The target was cellular retinoic acid-binding protein 1.

Target sequence: MPADYNGRWEMVTNENFEEVMKALDIDFATRKIASHLHQTKVIVQKGDKFETQTLSTFRNYEVNFTIGEEFEEQTKALDNRKVMTLVTWDGDKLVCVQRGEKANRGWKQWIEGDLLHLEITALDKVCKRALQALATLLHLLFQVHHLFCHHSLVEVSQNPKSRQNPRRGP

Starting binder sequence: SAHEFIMRVIDAVKRAVMMPLEQFVRVLRRLVAEVREYIRTHRVTPQDRADLEEMLRDLEEQLREDERRLRAARAASGGGSNQ

Structure prediction before any mutation:
């Protein structure tokens, strides 16, 4: 197994997705909704077989595939087209070609550290996403709170103009 | 669904990251209780159960740490001076 994609991955960045949606003829209202959605990708990988879900409050999308086995995909959660989809390994990266009406359609997916990267293409447009494992995101949020508590204490103690209340309770 | 529940827990932590320690501890206590109850009362896939149990362990560890910090902060502010 060239890489382990198993997990629950929370989208943290989504660059240029609107341009890919324009290339796929997605209407304005849908593009604005989809551009601001938080998405989670759930991947179950068993050898060369992948069960994937893309989850949001707007639409959910499931696609299952086996490496090297071309299949007909209907892209219901996006532009609702039929494409012939083939996913292959390029080293530790997943490379997907989606043959159909729109040229140069596909995606690439790879892991660097704690991030899953997804690059989505259609015509001359490229969207770049980064997703973070759920456990890593939770730990980051705990760190943000710890820094907030430290920063707030330091700011209060170092600001001679601030009014201090020595009897502050909970 | 389990996914919707998991995302509600994450959103609750996100909303709480700018709260004072005492309020954050109260949020963590509530979330730990909610995750435990969800695991006990729902049928979920093995993958969702593993994710919920991992999330629960992480919340519980953070809660224990922050409860220690809160007790220390209360002791320091309410301790009598002998000096």

Every structure described here was a computed model of the complex, and every binding outcome was a prediction rather than a measurement.

## Trial 1: positions 6 and 62

Our calculations indicated that I6->L + Q62->R strongly disfavored complex formation with the target. In the starting design, I6 in the binder's first helix lay against target R8, and Q62 in its third helix rested on target F142. The variant could not be placed on the target with confidence, so there were no new contacts to compare. Leucine branches differently from isoleucine, and arginine brings length and positive charge, but the two effects could not be separated. The starting design remained the running best.

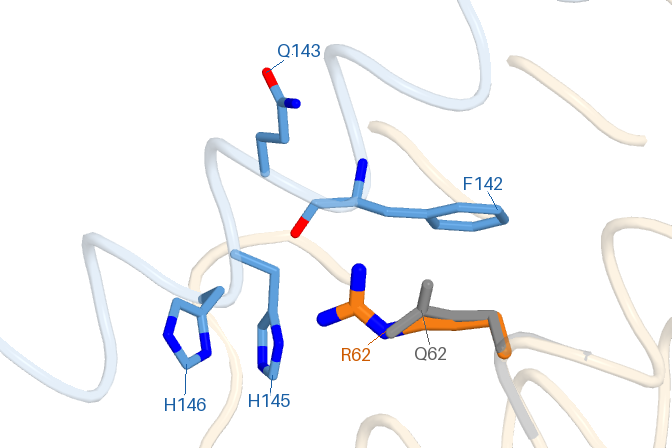
Q62->R laid onto the earlier design's pose near target F142, H145 and H146, with the old side chain in gray, the new one in orange and target residues in blue. The close-ups each come from a single predicted structure, whose polar contacts are dashed; the description keeps to bonds found in a majority of the models.

## Trial 2: position 58

There was reason to expect that D58->A would make binding stronger. The aspartate, in the binder's third helix, had leaned on target H139 and hydrogen-bonded to it, whereas alanine only grazed target L138, H139 and F142. The binder also shifted, bringing its M7 against target H38 and its E54 against target A135.

A charged group pays a price for shedding water beside nonpolar residues, and the hydrogen bond may not have repaid that cost. The shift may also have helped. This variant became the running best.

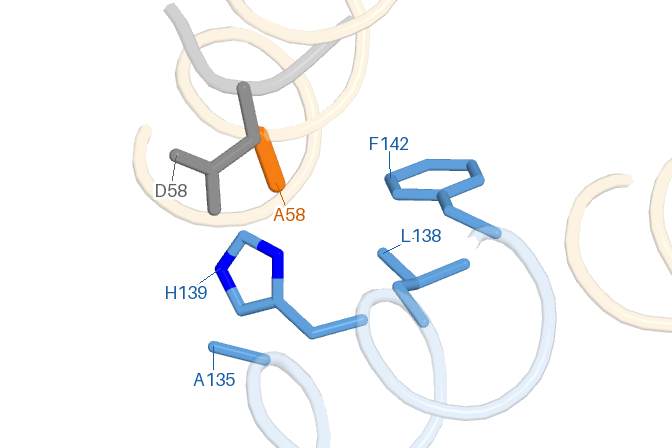
D58->A beside target A135, L138, H139 and F142.

## Trial 3: positions 21 and 59

Given L21->R + L59->I, the variant was expected to fall far short of the running best in binding. L21, in the binder's second helix, had only brushed target H145 and C149, while L59, in the third, lay against target F142. No reliable arrangement of the new complex emerged. The charge at position 21 or the branching near the backbone at position 59 could have been responsible, and neither mutation was kept.

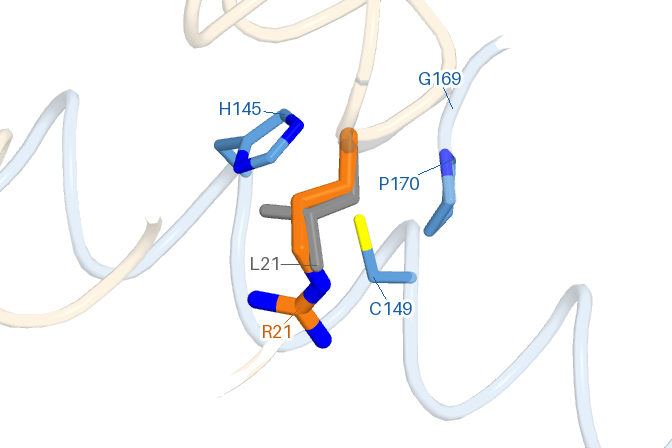
L21->R laid onto the earlier design's pose, near target H145 and C149.

## Trial 4: positions 7 and 17

For the M7->K + V17->L variant, predicted binding was on par with that of the running best. Both positions lay in the binder's first helix. M7 had rested against target H38, but lysine found no lasting partner. V17 had fitted against target L141, V144 and H145, and leucine retained L141 and H145.

Either these lost contacts mattered little or the two mutations offset each other. The running best was unchanged.

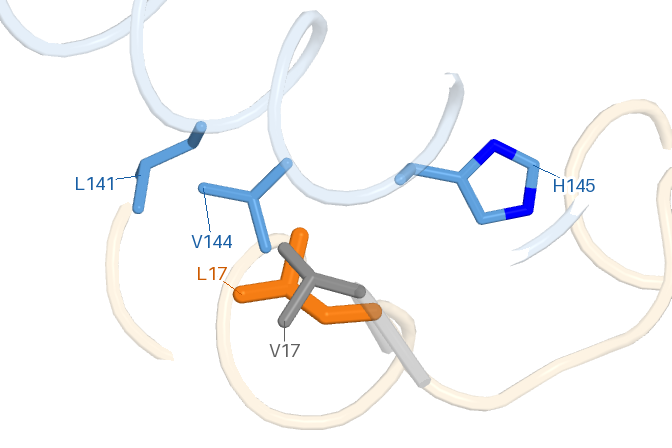
V17->L with target L141, V144 and H145.

## Trial 5: position 47

The prediction for Q47->M was reduced binding. Glutamine, in the binder's third helix, had lain against the target's strand residues V42 and V44, and methionine did the same. A nonpolar side chain might seem a natural match for two valines, and the local contacts did not explain the result. Elsewhere, binder H3 lost a hydrogen bond to target R8, which may have contributed. Q47 was retained.

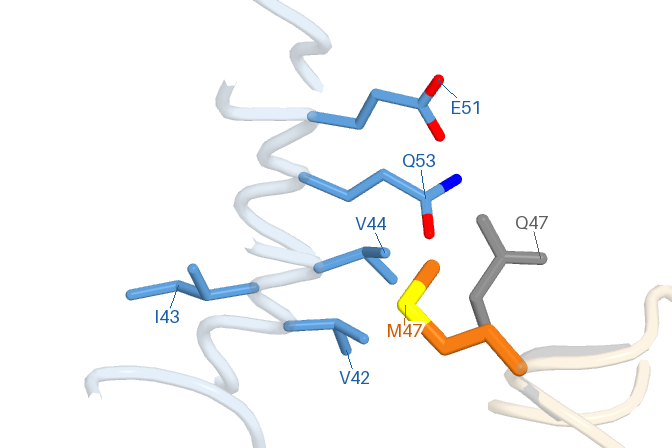
Q47->M beside target V42 and V44.

## Trial 6: positions 6 and 17

Against the running best, I6->G + V17->L came out far worse in predicted binding. In the binder's first helix, I6 had touched target R8 and L134, and V17 had touched target L141, V144 and H145. The variant had no dependable position on the target.

Since V17->L had been tolerated alongside a different mutation in trial 4, the glycine was the likelier cause, although it was not tested alone. Glycine removes the side chain entirely and tends to destabilize helices. Both mutations were dropped.

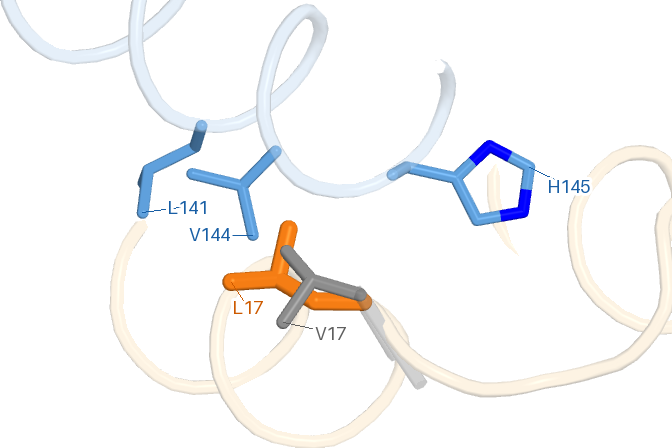
V17->L laid onto the earlier design's pose, with target L141, V144 and H145.

## Trial 7: position 24

Calculations indicated that F24->Q strongly disfavored the complex. From the binder's second helix, F24 had set its ring against target F142 and H145. With glutamine there, the model no longer settled on a convincing complex.

This single mutation pointed directly to the importance of position 24. A flexible amide probably could not replace the broad, nonpolar face that phenylalanine offered those two rings, and it may also have supported the binder's own fold less well. F24 stayed.

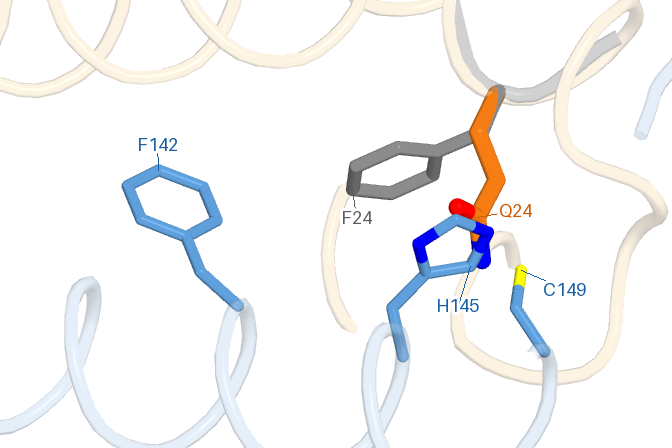
F24->Q laid onto the earlier design's pose, near target F142, H145 and C149.

## Trial 8: positions 3 and 69

With H3->N + R69->Q, there were grounds to expect stronger binding. H3, near the start of the binder's first helix, had hydrogen-bonded to target R8 and touched target T40 and L55. Asparagine kept the hydrogen bond and the L55 contact. In the third helix, R69 had lain against target H146 and hydrogen-bonded to it, while glutamine made only a glancing contact.

The contacts did not account for the gain, and neither mutation could be credited alone. The bond to H146 did appear dispensable. Both mutations entered the running best.

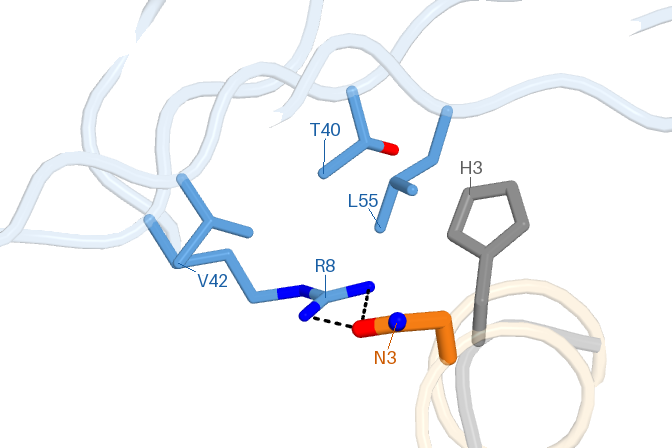
H3->N with target R8, T40, V42 and L55.

## Trial 9: positions 58 and 59

The variant carrying A58->V + L59->S was expected to surpass the running best in binding. At these neighboring positions in the binder's third helix, valine settled against target F142, which alanine had only grazed, while serine gave up leucine's close contact with that ring and just skimmed target L138 and F142. Binder L28 now reached target F142 and binder M55 reached target L134, although binder Q47 lost touch with target V42.

A larger side chain at 58 and a smaller one at 59 may together have let the nonpolar surfaces fit more closely. The pair was carried forward.

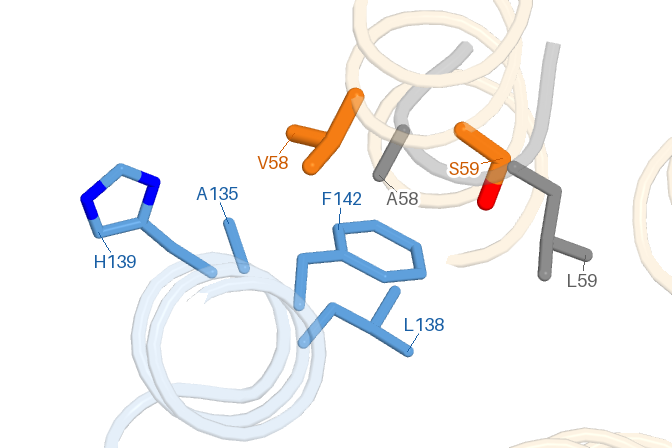
A58->V + L59->S near target L138, H139 and F142.

## Trial 10: positions 48 and 51

For the D48->Q + D51->Q variant, modelled binding was weaker than that of the running best. Both aspartates, in the binder's third helix, had formed salt bridges with target R8. Q48 had no consistent partner, while Q51 still lay against R8 and hydrogen-bonded to it.

An amide can accept a hydrogen bond from arginine but cannot balance its positive charge, which plausibly explained the decline. The aspartates were kept.

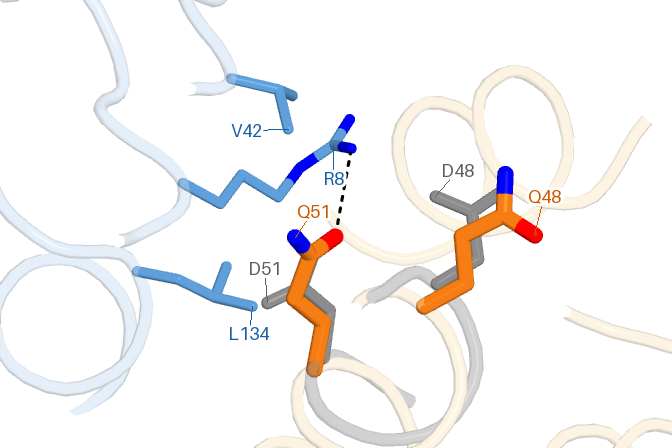
D48->Q + D51->Q around target R8.

## Trial 11: positions 20 and 83

The predicted effect of P20->M + Q83->E was a large reduction in binding. P20, in the loop between the binder's first two helices, had lightly touched target H145 and F148. Q83, the binder's last residue, had no stable contact. The variant's placement on the target was uncertain.

Proline restricts the backbone and may have held the loop so that binder M19 could hydrogen-bond to target H145. The added charge at the terminus could not be excluded as a cause, however. Neither mutation was adopted.

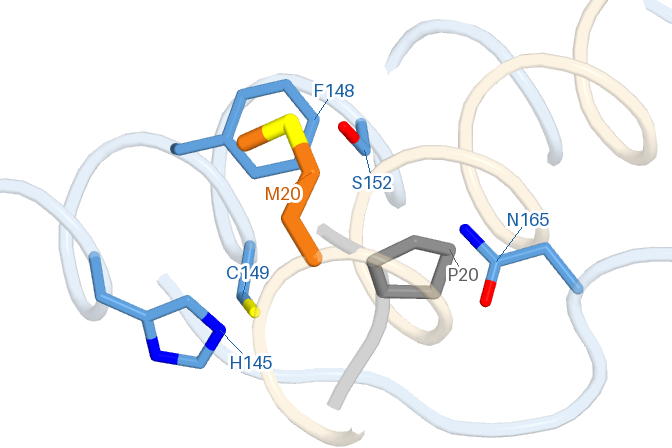
P20->M laid onto the earlier design's pose, near target H145, F148 and C149.

## Trial 12: position 51

Compared with the running best, D51->Q alone was computed to bind less well. Glutamine still rested against target R8 but could not form the aspartate's salt bridge. Binder D48, although unchanged, lost its salt bridge to R8 as well.

This suggested that the two aspartates worked together, with D51 perhaps holding the arginine within reach of D48. The running best stood.

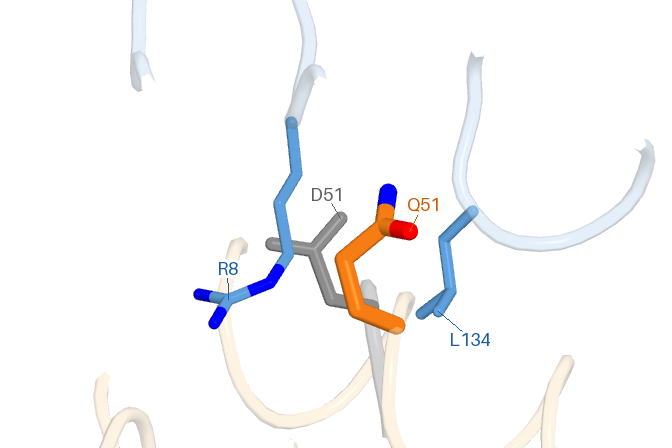
D51->Q with target R8 and L134.

## Trial 13: positions 21 and 83

Our calculations indicated that L21->Y + Q83->W made complex formation much less favorable. In the binder's second helix, tyrosine pressed against target C149, which leucine had only brushed. The terminal tryptophan, like the glutamine before it, found no regular partner.

Elsewhere, the backbone hydrogen bond to target H145 passed from binder M19 to binder V17. V17 also lost contact with target V144, and binder D48 lost its salt bridge to target R8. The bulky tyrosine may have disturbed the wider fit, though its effect was not isolated. The pair was discarded.

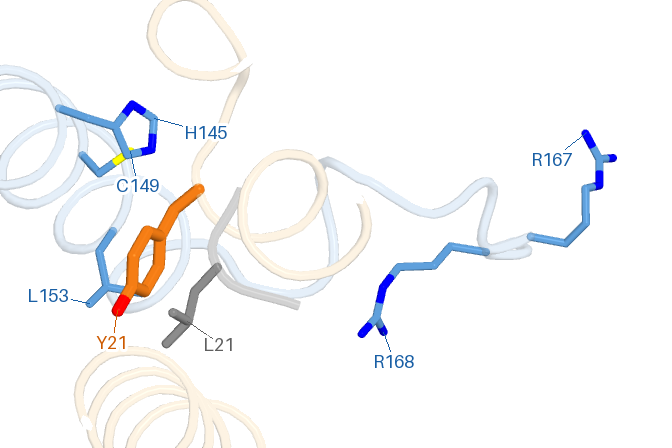
L21->Y near target H145, C149 and L153.

## Trial 14: position 7

There was reason to expect that M7->Q would make binding much stronger. Methionine, in the binder's first helix, had simply rested against target H38. Glutamine formed hydrogen bonds with target E10, H38 and T40, while binder I6 lost its contact with target L134.

The amide both donates and accepts hydrogen bonds, which probably suited this polar patch. Methionine is largely nonpolar, and the lysine of trial 4 could only donate. This variant became the running best.

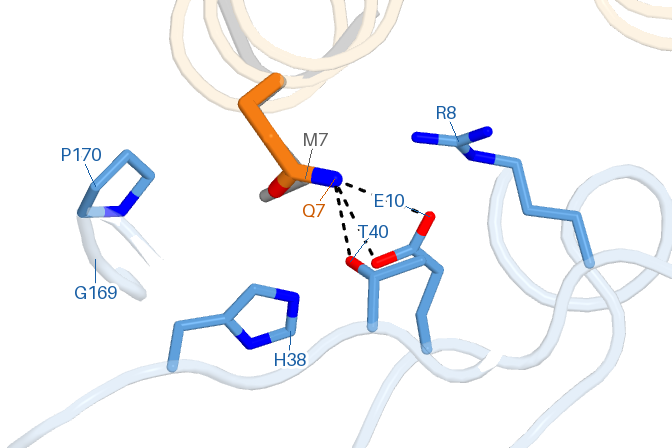
M7->Q with target E10, H38 and T40.

## Trial 15: position 17

Given V17->T, the variant was expected to roughly equal the running best in binding. Threonine, in the binder's first helix, kept valine's contacts with target L141 and V144 but not with H145. The two side chains have nearly the same shape, which may explain why a hydroxyl was tolerated. V17 was retained.

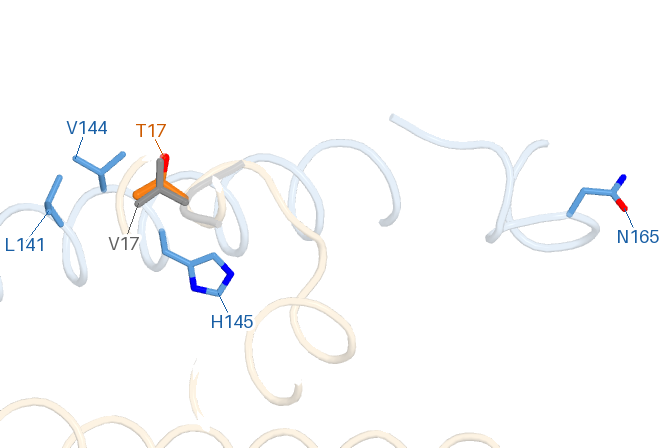
V17->T with target L141, V144 and H145.

## The final design and the target's preferences

The best design overall came from trial 14 and differed from the start by H3->N + M7->Q + D58->V + L59->S + R69->Q. Its predicted binding was far better than the starting design's, and its interface was modelled with confidence.

Final binder sequence: SANEFIQRVIDAVKRAVMMPLEQFVRVLRRLVAEVREYIRTHRVTPQDRADLEEMLRVSEEQLREDERQLRAARAASGGGSNQ

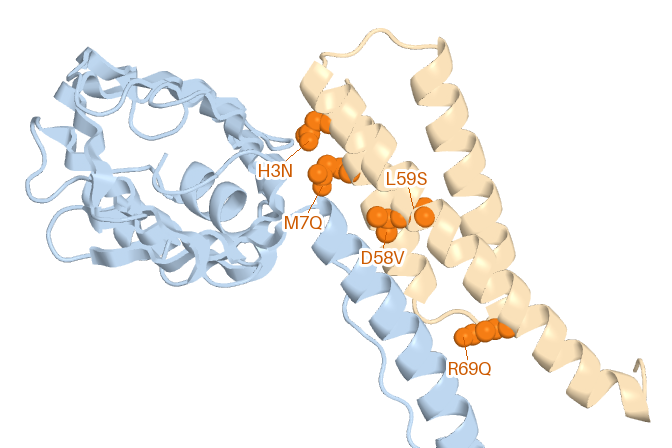
The whole final complex, with the target in pale blue, the binder in pale orange and the side chains that differ from the start as orange spheres.

Along the target's helical surface from L134 to F148, the predictions favored mostly nonpolar partners. Binder F24, V13, L28, V58 and Q62 gathered around target F142, with the aromatic ring at 24 the best-supported requirement. Binder I10 and M55 covered target L134, and the M19 backbone bonded to target H145. Position 58 did better as a small nonpolar residue than as aspartate, and valine there worked well with serine at 59. Position 17 tolerated modest changes.

On the target's strands and the neighboring loop, the predictions favored matched polar groups. Target R8 was best served by negative charges at binder positions 48 and 51, with binder N3 adding a hydrogen bond. The patch formed by target E10, H38 and T40 favored glutamine at binder position 7.

The predictions argued against a polar replacement for binder F24, loss of the charge at 51, and methionine at 47. They also suggested caution with binder I6, P20, L21 and Q62, although those positions were changed only in pairs of mutations, so their individual importance remained uncertain.